Biochemist: The target is a DUF306 domain-containing protein from Sutterellaceae: MTLRRSIFAAAIAAMISTTAFAAPGAAASLAGTSWMMELPKGSSCEVPPEIQFRKDGSIAGNAGCNDFKGSWKADGDSLSVNYQPTTDRRCAKAFLEPEAAFTTALKGVKTVKKDGKGLLLINAEGKTLLRIVPSVAGACD

The starting nanobody is: EVQLVESGGGLVQAGESLRLSCAASGSGFRPSEMGWYRQPPGKQREGVAAIFRNGGTDYAESVKGRFAISKANAKNTVYLQMNSLRPEDTAVYYCKVTLLADDYWGQGTQVTVSS

Backbone model:
């Protein structure tokens, strides 16, 4: 126990990595938060896909047409999502197109990046899949 | 906290109509499903009608053509128009709302149809 304190003092470079904890990564800040897919201006707010990232590591939401649950993991800016649809509804094309974009982004996301008040979901190749924004009360009232 | 308040129940004679309302209170959430279930005396709760986020609807066979479900999204309210009521429609009617894949239930409203 006392030996580890001496090693830490001597291994400042290993302890420098802990300074990354002073500014938590964008993915780590998702716990307990709710987000919706950013839709083009003039789109119906009635149907934006939504996701809640729960503190227990679960997710829940609606992808436009279908409900889902699942899990998420984060480390710094890294994000992985295990998307599990809980319904198999058939919807008009106007709901299915945002759903396809949303679910593709959840399945493909590897990192997140802050972009103003929103987050970019980025795949393994560095391509932006989707932008999500905070869910706000009254946004579509 | 999501809270559901049903109204519009009562006592009517066979062949008459009633309109049930269920107002959801809380944040400006967007449910994926809103619907009505009923529990007839001495029986298990059964589905009556549902309306989905996409505007699609589903009905129990016993109420098709007589009942109509609708919603007013700006008011977070679901309605059940019940026409040509029959004594077998007598039940406690419950509102259900699905939000973030979780179900929420109202307290129920009594509908009694006399012959």
């Amino acid at each position: 126990m006392t030996l580890r304190r001496s090693i830490f003092a001597a291994a400042i470079a290993a302890m420098i990595s802990t300074t990354a904890f002073a500014a938590p990564g964008a993915a780590a800040s998702l716990a307990g938060t709710s987000w919706m897919m950013e839709l083009p201006k003039g789109s119906s707010c009635e149907v934006p896909p939504e996701i809640q990232f729960r503190k227990d590591g679960s997710i829940a939401g609606n992808a436009g047409c279908n409900d889902f649950k699942g899990s998420w993991k984060a480390d710094g800016d890294s994000l992985s999502v295990n998307y599990q649809p809980t319904t198999d509804r058939r919807c008009a094309k106007a709901f299915l197109e945002p759903e396809a974009a949303f679910t593709t982004a959840l399945k493909g996301v590897k990192t997140v990046k802050k972009d103003g008040k929103g987050l970019l979901l980025i795949n393994a190749e560095g391509k932006t899949l989707l932008r999500i924004v905070p869910s706000v009360a009254g946004a579509c009232d | 906290e999501v809270q559901l308040v049903e109204s519009g129940g009562g006592l009517v004679q066979a062949g008459e109509s009633l309109r049930l309302s269920c107002a959801a209170s809380g944040s400006g959430f967007r449910p994926s499903e809103m619907g009505w279930y009923r529990q007839p005396p001495g029986k298990q709760r059964e589905g009556v009608a549902a309306i989905f986020r996409n505007g699609g609807t589903d009905y129990a066979e016993s109420v098709k053509g007589r009942f109509a479900i609708s919603k007013a999204n700006a008011k977070n309210t679901v309605y059940l128009q019940m026409n040509s009521l029959r004594p077998e429609d007598t039940a406690v009617y419950y509102c259900k709302v699905t939000l973030l894949a979780d179900d929420y239930w109202g307290q129920g409203t009594q509908v009694t149809v006399s012959s």

How does it sit on the target?

Structural biologist: It has no reliable placement. All structures and binding effects here are computed predictions, not measurements. Numbering runs sequentially along each chain, without an antibody scheme.

Biochemist: What does A101Q do in the nanobody's CDR3?

Structural biologist: A101 has no dependable contacts to lose, and predicted binding is about the same. The placement stays uncertain, so we keep the starting design.

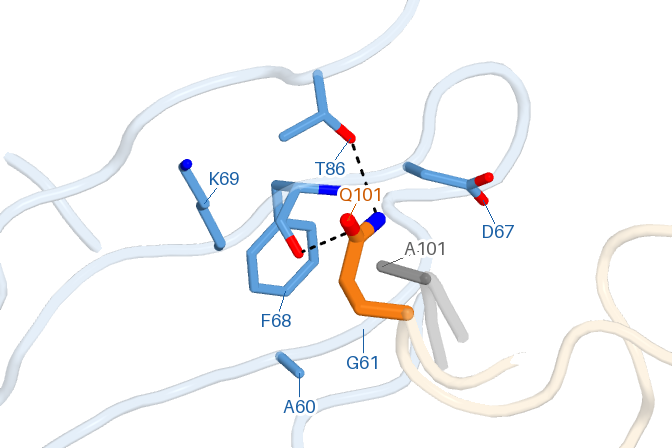
A101Q near target D67 and K69, with the old side chain gray, the new one orange and target residues blue. Dashes in these pictures mark polar contacts in a single prediction; the text goes by what most predictions agree on, which may be fewer bonds.

Biochemist: And L100Y, next door?

Structural biologist: L100's partners are also unknown. Tyrosine leaves predicted binding essentially unchanged and the pose unresolved, so it is not kept.

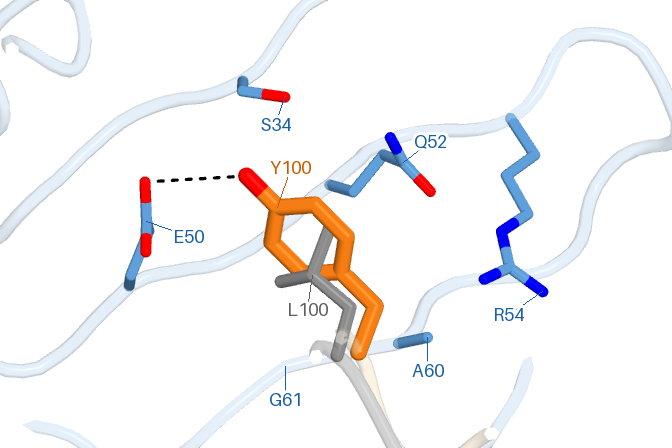
L100Y with target Q52, R54 and A60.

Biochemist: What about reversing a CDR1 charge with R30D?

Structural biologist: R30 has no established partner at this stage. Predicted binding is weaker, and without a trustworthy pose, contacts cannot explain why.

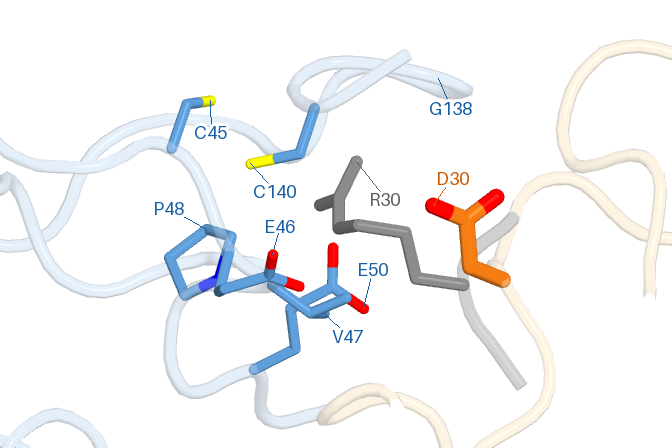
R30D with target E46 and E50.

Biochemist: E33D keeps a CDR1 charge but shortens its reach.

Structural biologist: E33 cannot be placed against the target either. The variant has weaker predicted binding and remains too uncertain to interpret.

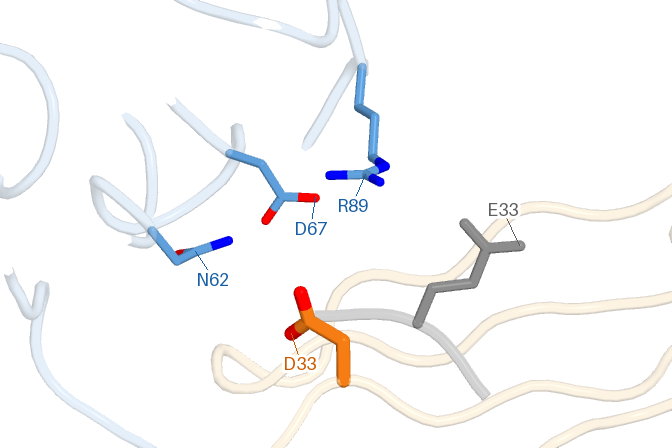
E33D with target N62, D67 and R89.

Biochemist: What happens with L100F?

Structural biologist: Starting from that same unplaced leucine, predicted binding becomes stronger, making this the best design so far. A credible pose appears, with F100 against target Q52 and A60 and its backbone hydrogen-bonded to target R54. A flat, nonpolar ring probably suits this strand surface, though tyrosine's result suggests that not just any ring will do.

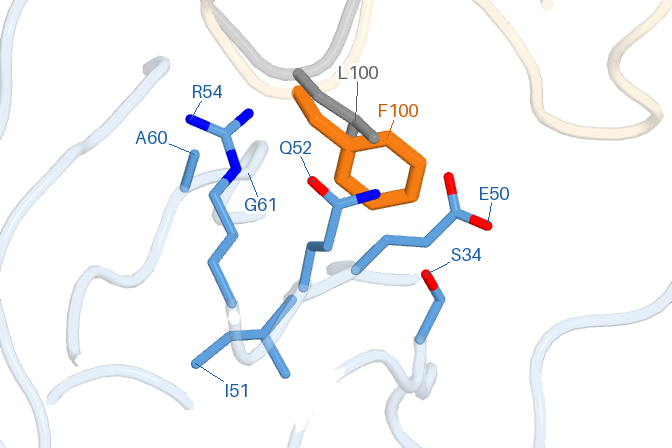
L100F with target Q52, R54 and A60.

Biochemist: On that background, what does N54D do in CDR2?

Structural biologist: N54 rests against target F95. Aspartate strengthens predicted binding and is carried forward. It keeps that contact, touches target C91 and forms a salt bridge with target R89. Binder E33 and D102 lose salt bridges, while G28 and R30 gain backbone bonds from the target, so the benefit may reflect a wider adjustment.

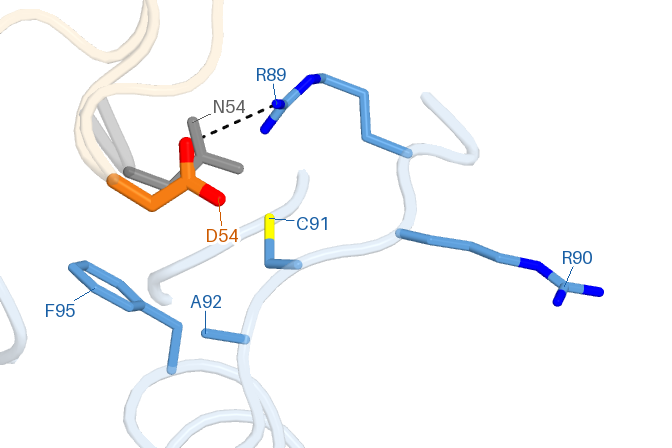
N54D with target R89, C91 and F95.

Biochemist: How about G28D in CDR1?

Structural biologist: G28 makes a backbone hydrogen bond with target G138. Predicted binding is far weaker after the mutation. D28 only grazes target A137 and G138, and binder F29 loses its hold on target S135 through A137. Glycine may allow a close approach that aspartate prevents.

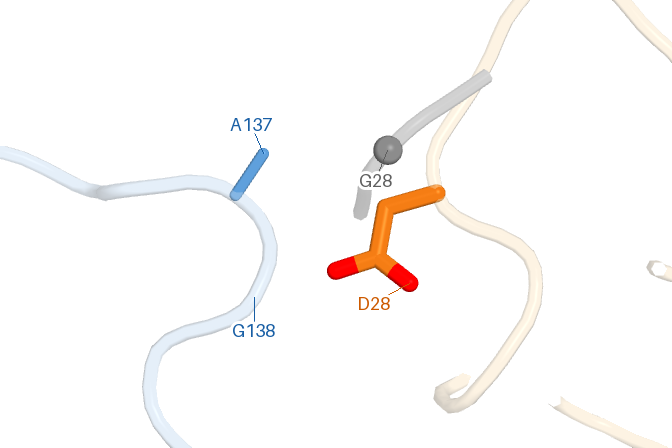
G28D with target A137 and G138.

Biochemist: What about F29G/F52Y/R53K, spanning CDR1 and CDR2?

Structural biologist: F29 lies along target S135 through A137, and F52 against target R89. R53 touches target E46, N62 and F95, bonds to the P48 backbone and pairs with E50. Together the mutations give stronger predicted binding and become the best design so far.

G29 makes little contact and binder G28 loses its backbone bond, while Y52 stays against R89. K53 hydrogen-bonds to target N62 and the E46 and P48 backbones, and framework K71 gains a salt bridge with target E46. That polar network may help, but no single mutation can take the credit.

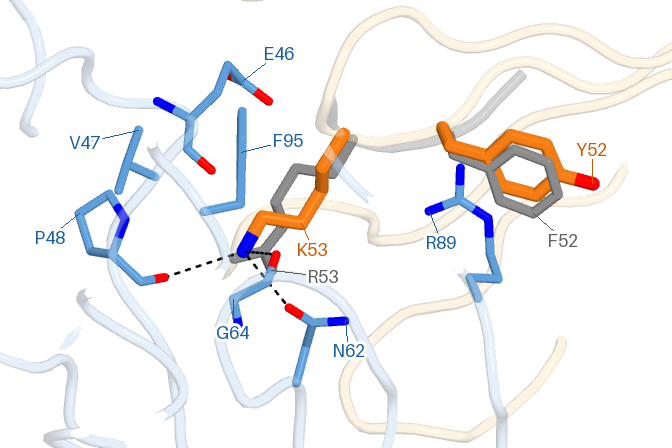
R53K and F52Y with target E46, P48, N62 and R89.

Biochemist: What if the CDR1 arginine shrinks, with R30S?

Structural biologist: R30 now lies against target E46 and E50, with its backbone bonded to E50. Predicted binding weakens. Serine keeps the backbone bond but loses the side-chain contacts, and binder K53 and K71 lose their bonds to E46. A long, positive side chain seems to suit this acidic patch.

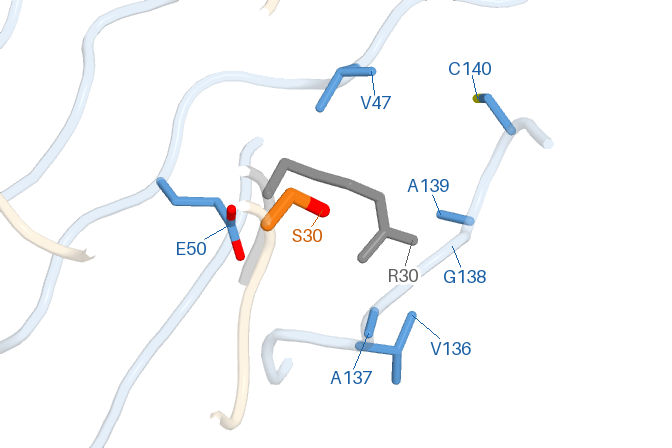
R30S with target V47 and E50.

Biochemist: And S32K, also in CDR1?

Structural biologist: S32 touches target N62 and hydrogen-bonds to D67. With lysine, predicted binding is much weaker and the pose becomes unreliable. Despite the nearby acid, there may be room only for a small residue.

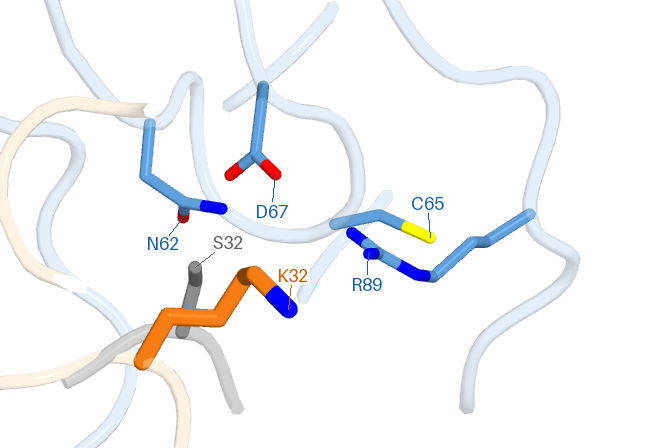
S32K with target N62 and D67.

Biochemist: Back in CDR3, what does F100V do?

Structural biologist: F100 by now covers target S34, E50, I51, Q52, A60 and G61, with its backbone bonded to R54. Valine makes predicted binding far weaker. Only the Q52 and A60 contacts survive, suggesting that it is too short to span the patch.

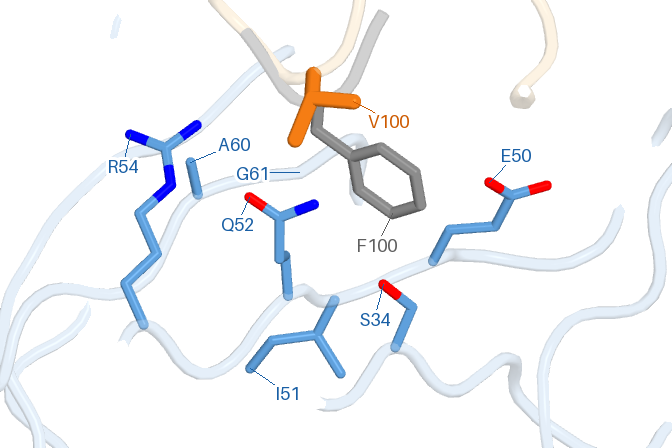
F100V with target S34, Q52 and A60.

Biochemist: A101G removes just a methyl group.

Structural biologist: A101 leans on target K69, and predicted binding is weaker with glycine. G101 hardly reaches K69, and binder F100 slips off target A60 and G61. Alanine may steady the loop that presents the ring.

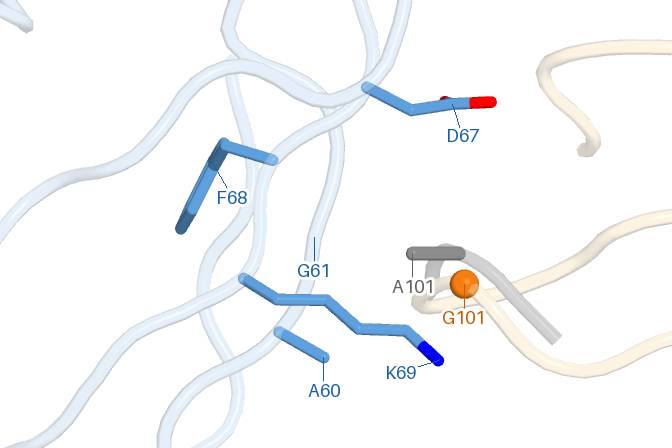
A101G with target A60, G61 and K69.

Biochemist: What about K53T in CDR2?

Structural biologist: K53 bonds to target N62 and the E46 and P48 backbones, and touches F95. The variant's predicted binding is far weaker. Threonine contacts target V47 and bonds to the G64 backbone instead, and binder K71 loses its salt bridge. Lysine's reach and charge probably both matter among these backbone oxygens.

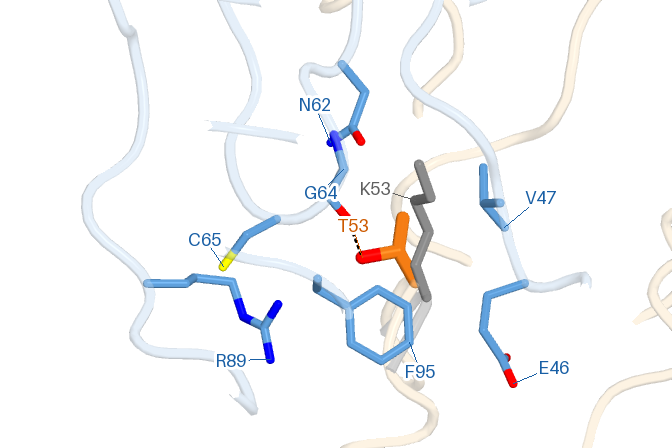
K53T with target E46, N62 and G64.

Biochemist: How does R30V fare?

Structural biologist: It replaces the arginine lying against target E46 and E50, and predicted binding becomes much weaker. Valine keeps the backbone bond to E50 and finds target V47 and A137, while binder A74 bonds to target D141. As with serine, though, binder K53 and K71 lose their bonds to E46, which the new contacts apparently cannot offset.

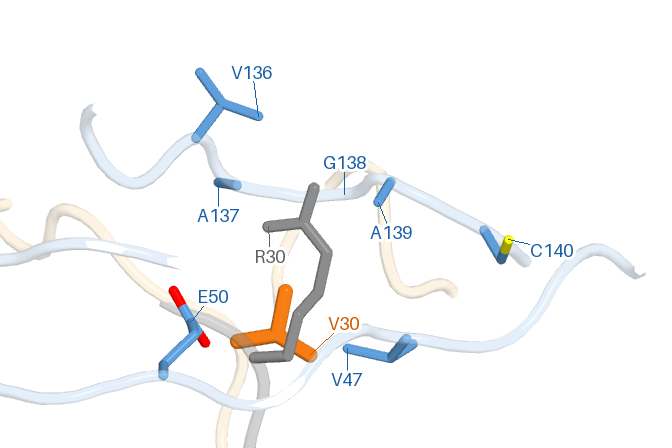
R30V with target V47, E50 and A137.

Biochemist: And G29N/R30I/A101H, across CDR1 and CDR3?

Structural biologist: G29 skims target E50 and S135, R30 meets E46 and E50, and A101 touches K69. Predicted binding is far weaker for the combination. N29 hydrogen-bonds to target E50 and H101 to T86, but I30 makes little contact, and binder K53 trades its bonds to target E46 and N62 for a salt bridge with E50. Losing arginine is a plausible cause, though it is not isolated here.

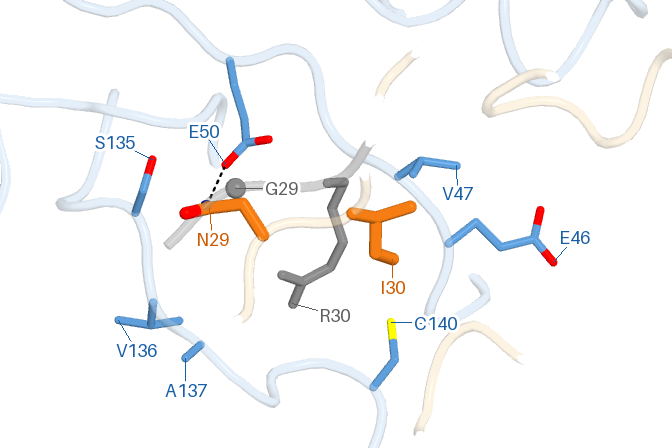
R30I and G29N with target E46, E50 and S135.

Biochemist: What comes of K53E/D54N/F100W?

Structural biologist: K53 holds its polar network, D54 pairs with target R89, and F100 covers the strand patch. This variant has much weaker predicted binding. W100 preserves the ring's contacts, but E53 only touches target V47, and N54 leaves R89 to binder E33. I suspect the negative charge at 53, facing acids and backbone oxygens, but tryptophan cannot be judged separately.

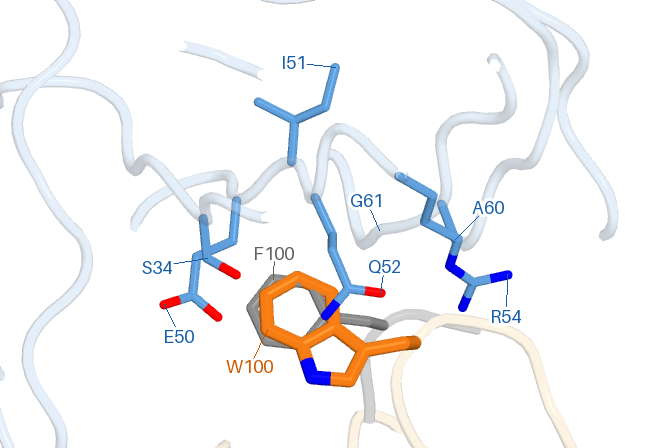
F100W with target S34, Q52 and A60.

Biochemist: And G28T/S32V/F100V?

Structural biologist: G28 now only brushes target S135 through A137, S32 bonds to D67, and F100 spans its patch. Predicted binding is again far weaker, with no dependable pose. F100V is damaging alone, and valine at 32 cannot make serine's hydrogen bond, but the contributions cannot be separated.

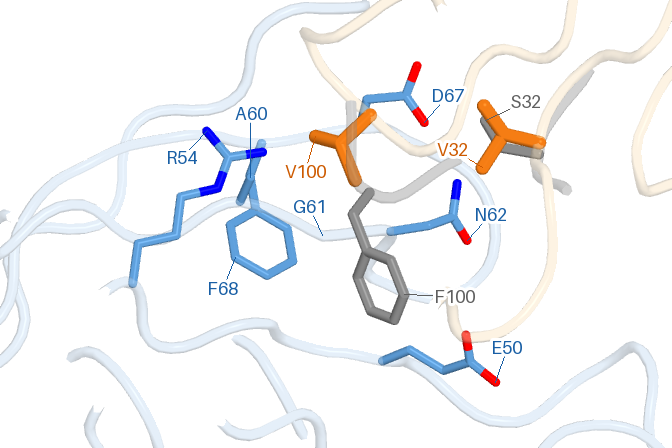
F100V and S32V with target A60, N62 and D67.

Biochemist: What does Y52I do in CDR2?

Structural biologist: Y52 lies against target R89. Isoleucine gives stronger predicted binding and is kept. It also contacts R89, whose salt bridge switches from binder D54 to E33. The smaller side chain may let the arginine settle more favorably.

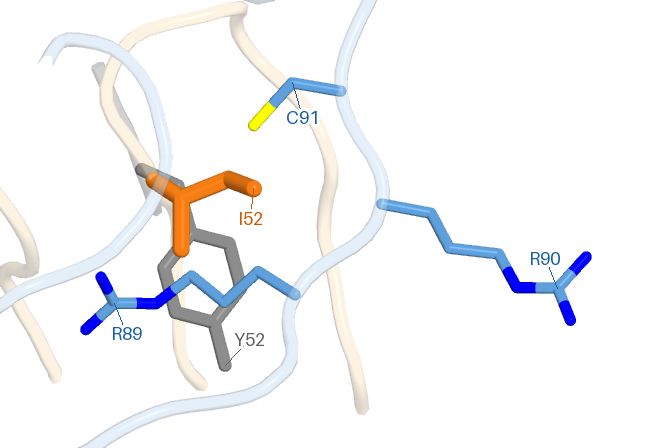
Y52I with target R89, R90 and C91.

Biochemist: Which design is best overall?

Structural biologist: That last one, carrying F29G/F52I/R53K/N54D/L100F relative to the start. Its predicted binding is far stronger than the starting design's, and its modeled interface is well defined.

Its sequence is: EVQLVESGGGLVQAGESLRLSCAASGSGGRPSEMGWYRQPPGKQREGVAAIIKDGGTDYAESVKGRFAISKANAKNTVYLQMNSLRPEDTAVYYCKVTLFADDYWGQGTQVTVSS

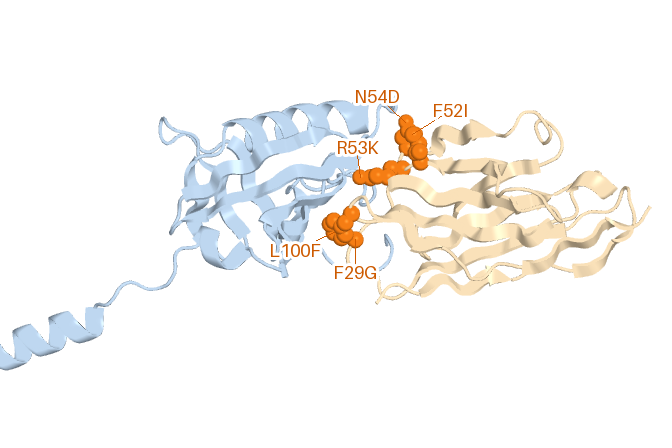
The final complex, with the target pale blue, the binder pale orange and side chains that differ from the start as orange spheres.

Biochemist: So what does this target want from a binder?

Structural biologist: The predictions favor phenylalanine at binder position 100, spread over the target strands around Q52, with A101 beside it and D102 pairing with target R54 and K69. They favor long, positive side chains around target E46 and E50: R30, framework K71, and K53 reaching backbone oxygens and target N62.

Small, polar S32 suits target D67. Around target R89, the preferred set is nonpolar I52 with E33 supplying the salt bridge, while D54 touches target C91 and F95 and bonds to the A92 backbone. Framework N73 and N76 add contacts with the target's C-terminal loop.

The predictions argue against shortening binder R30, K53 or F100, removing the methyl at 101, or placing aspartate at 28 or lysine at 32. New hydrogen bonds elsewhere do not appear to compensate for disturbing the network around target E46.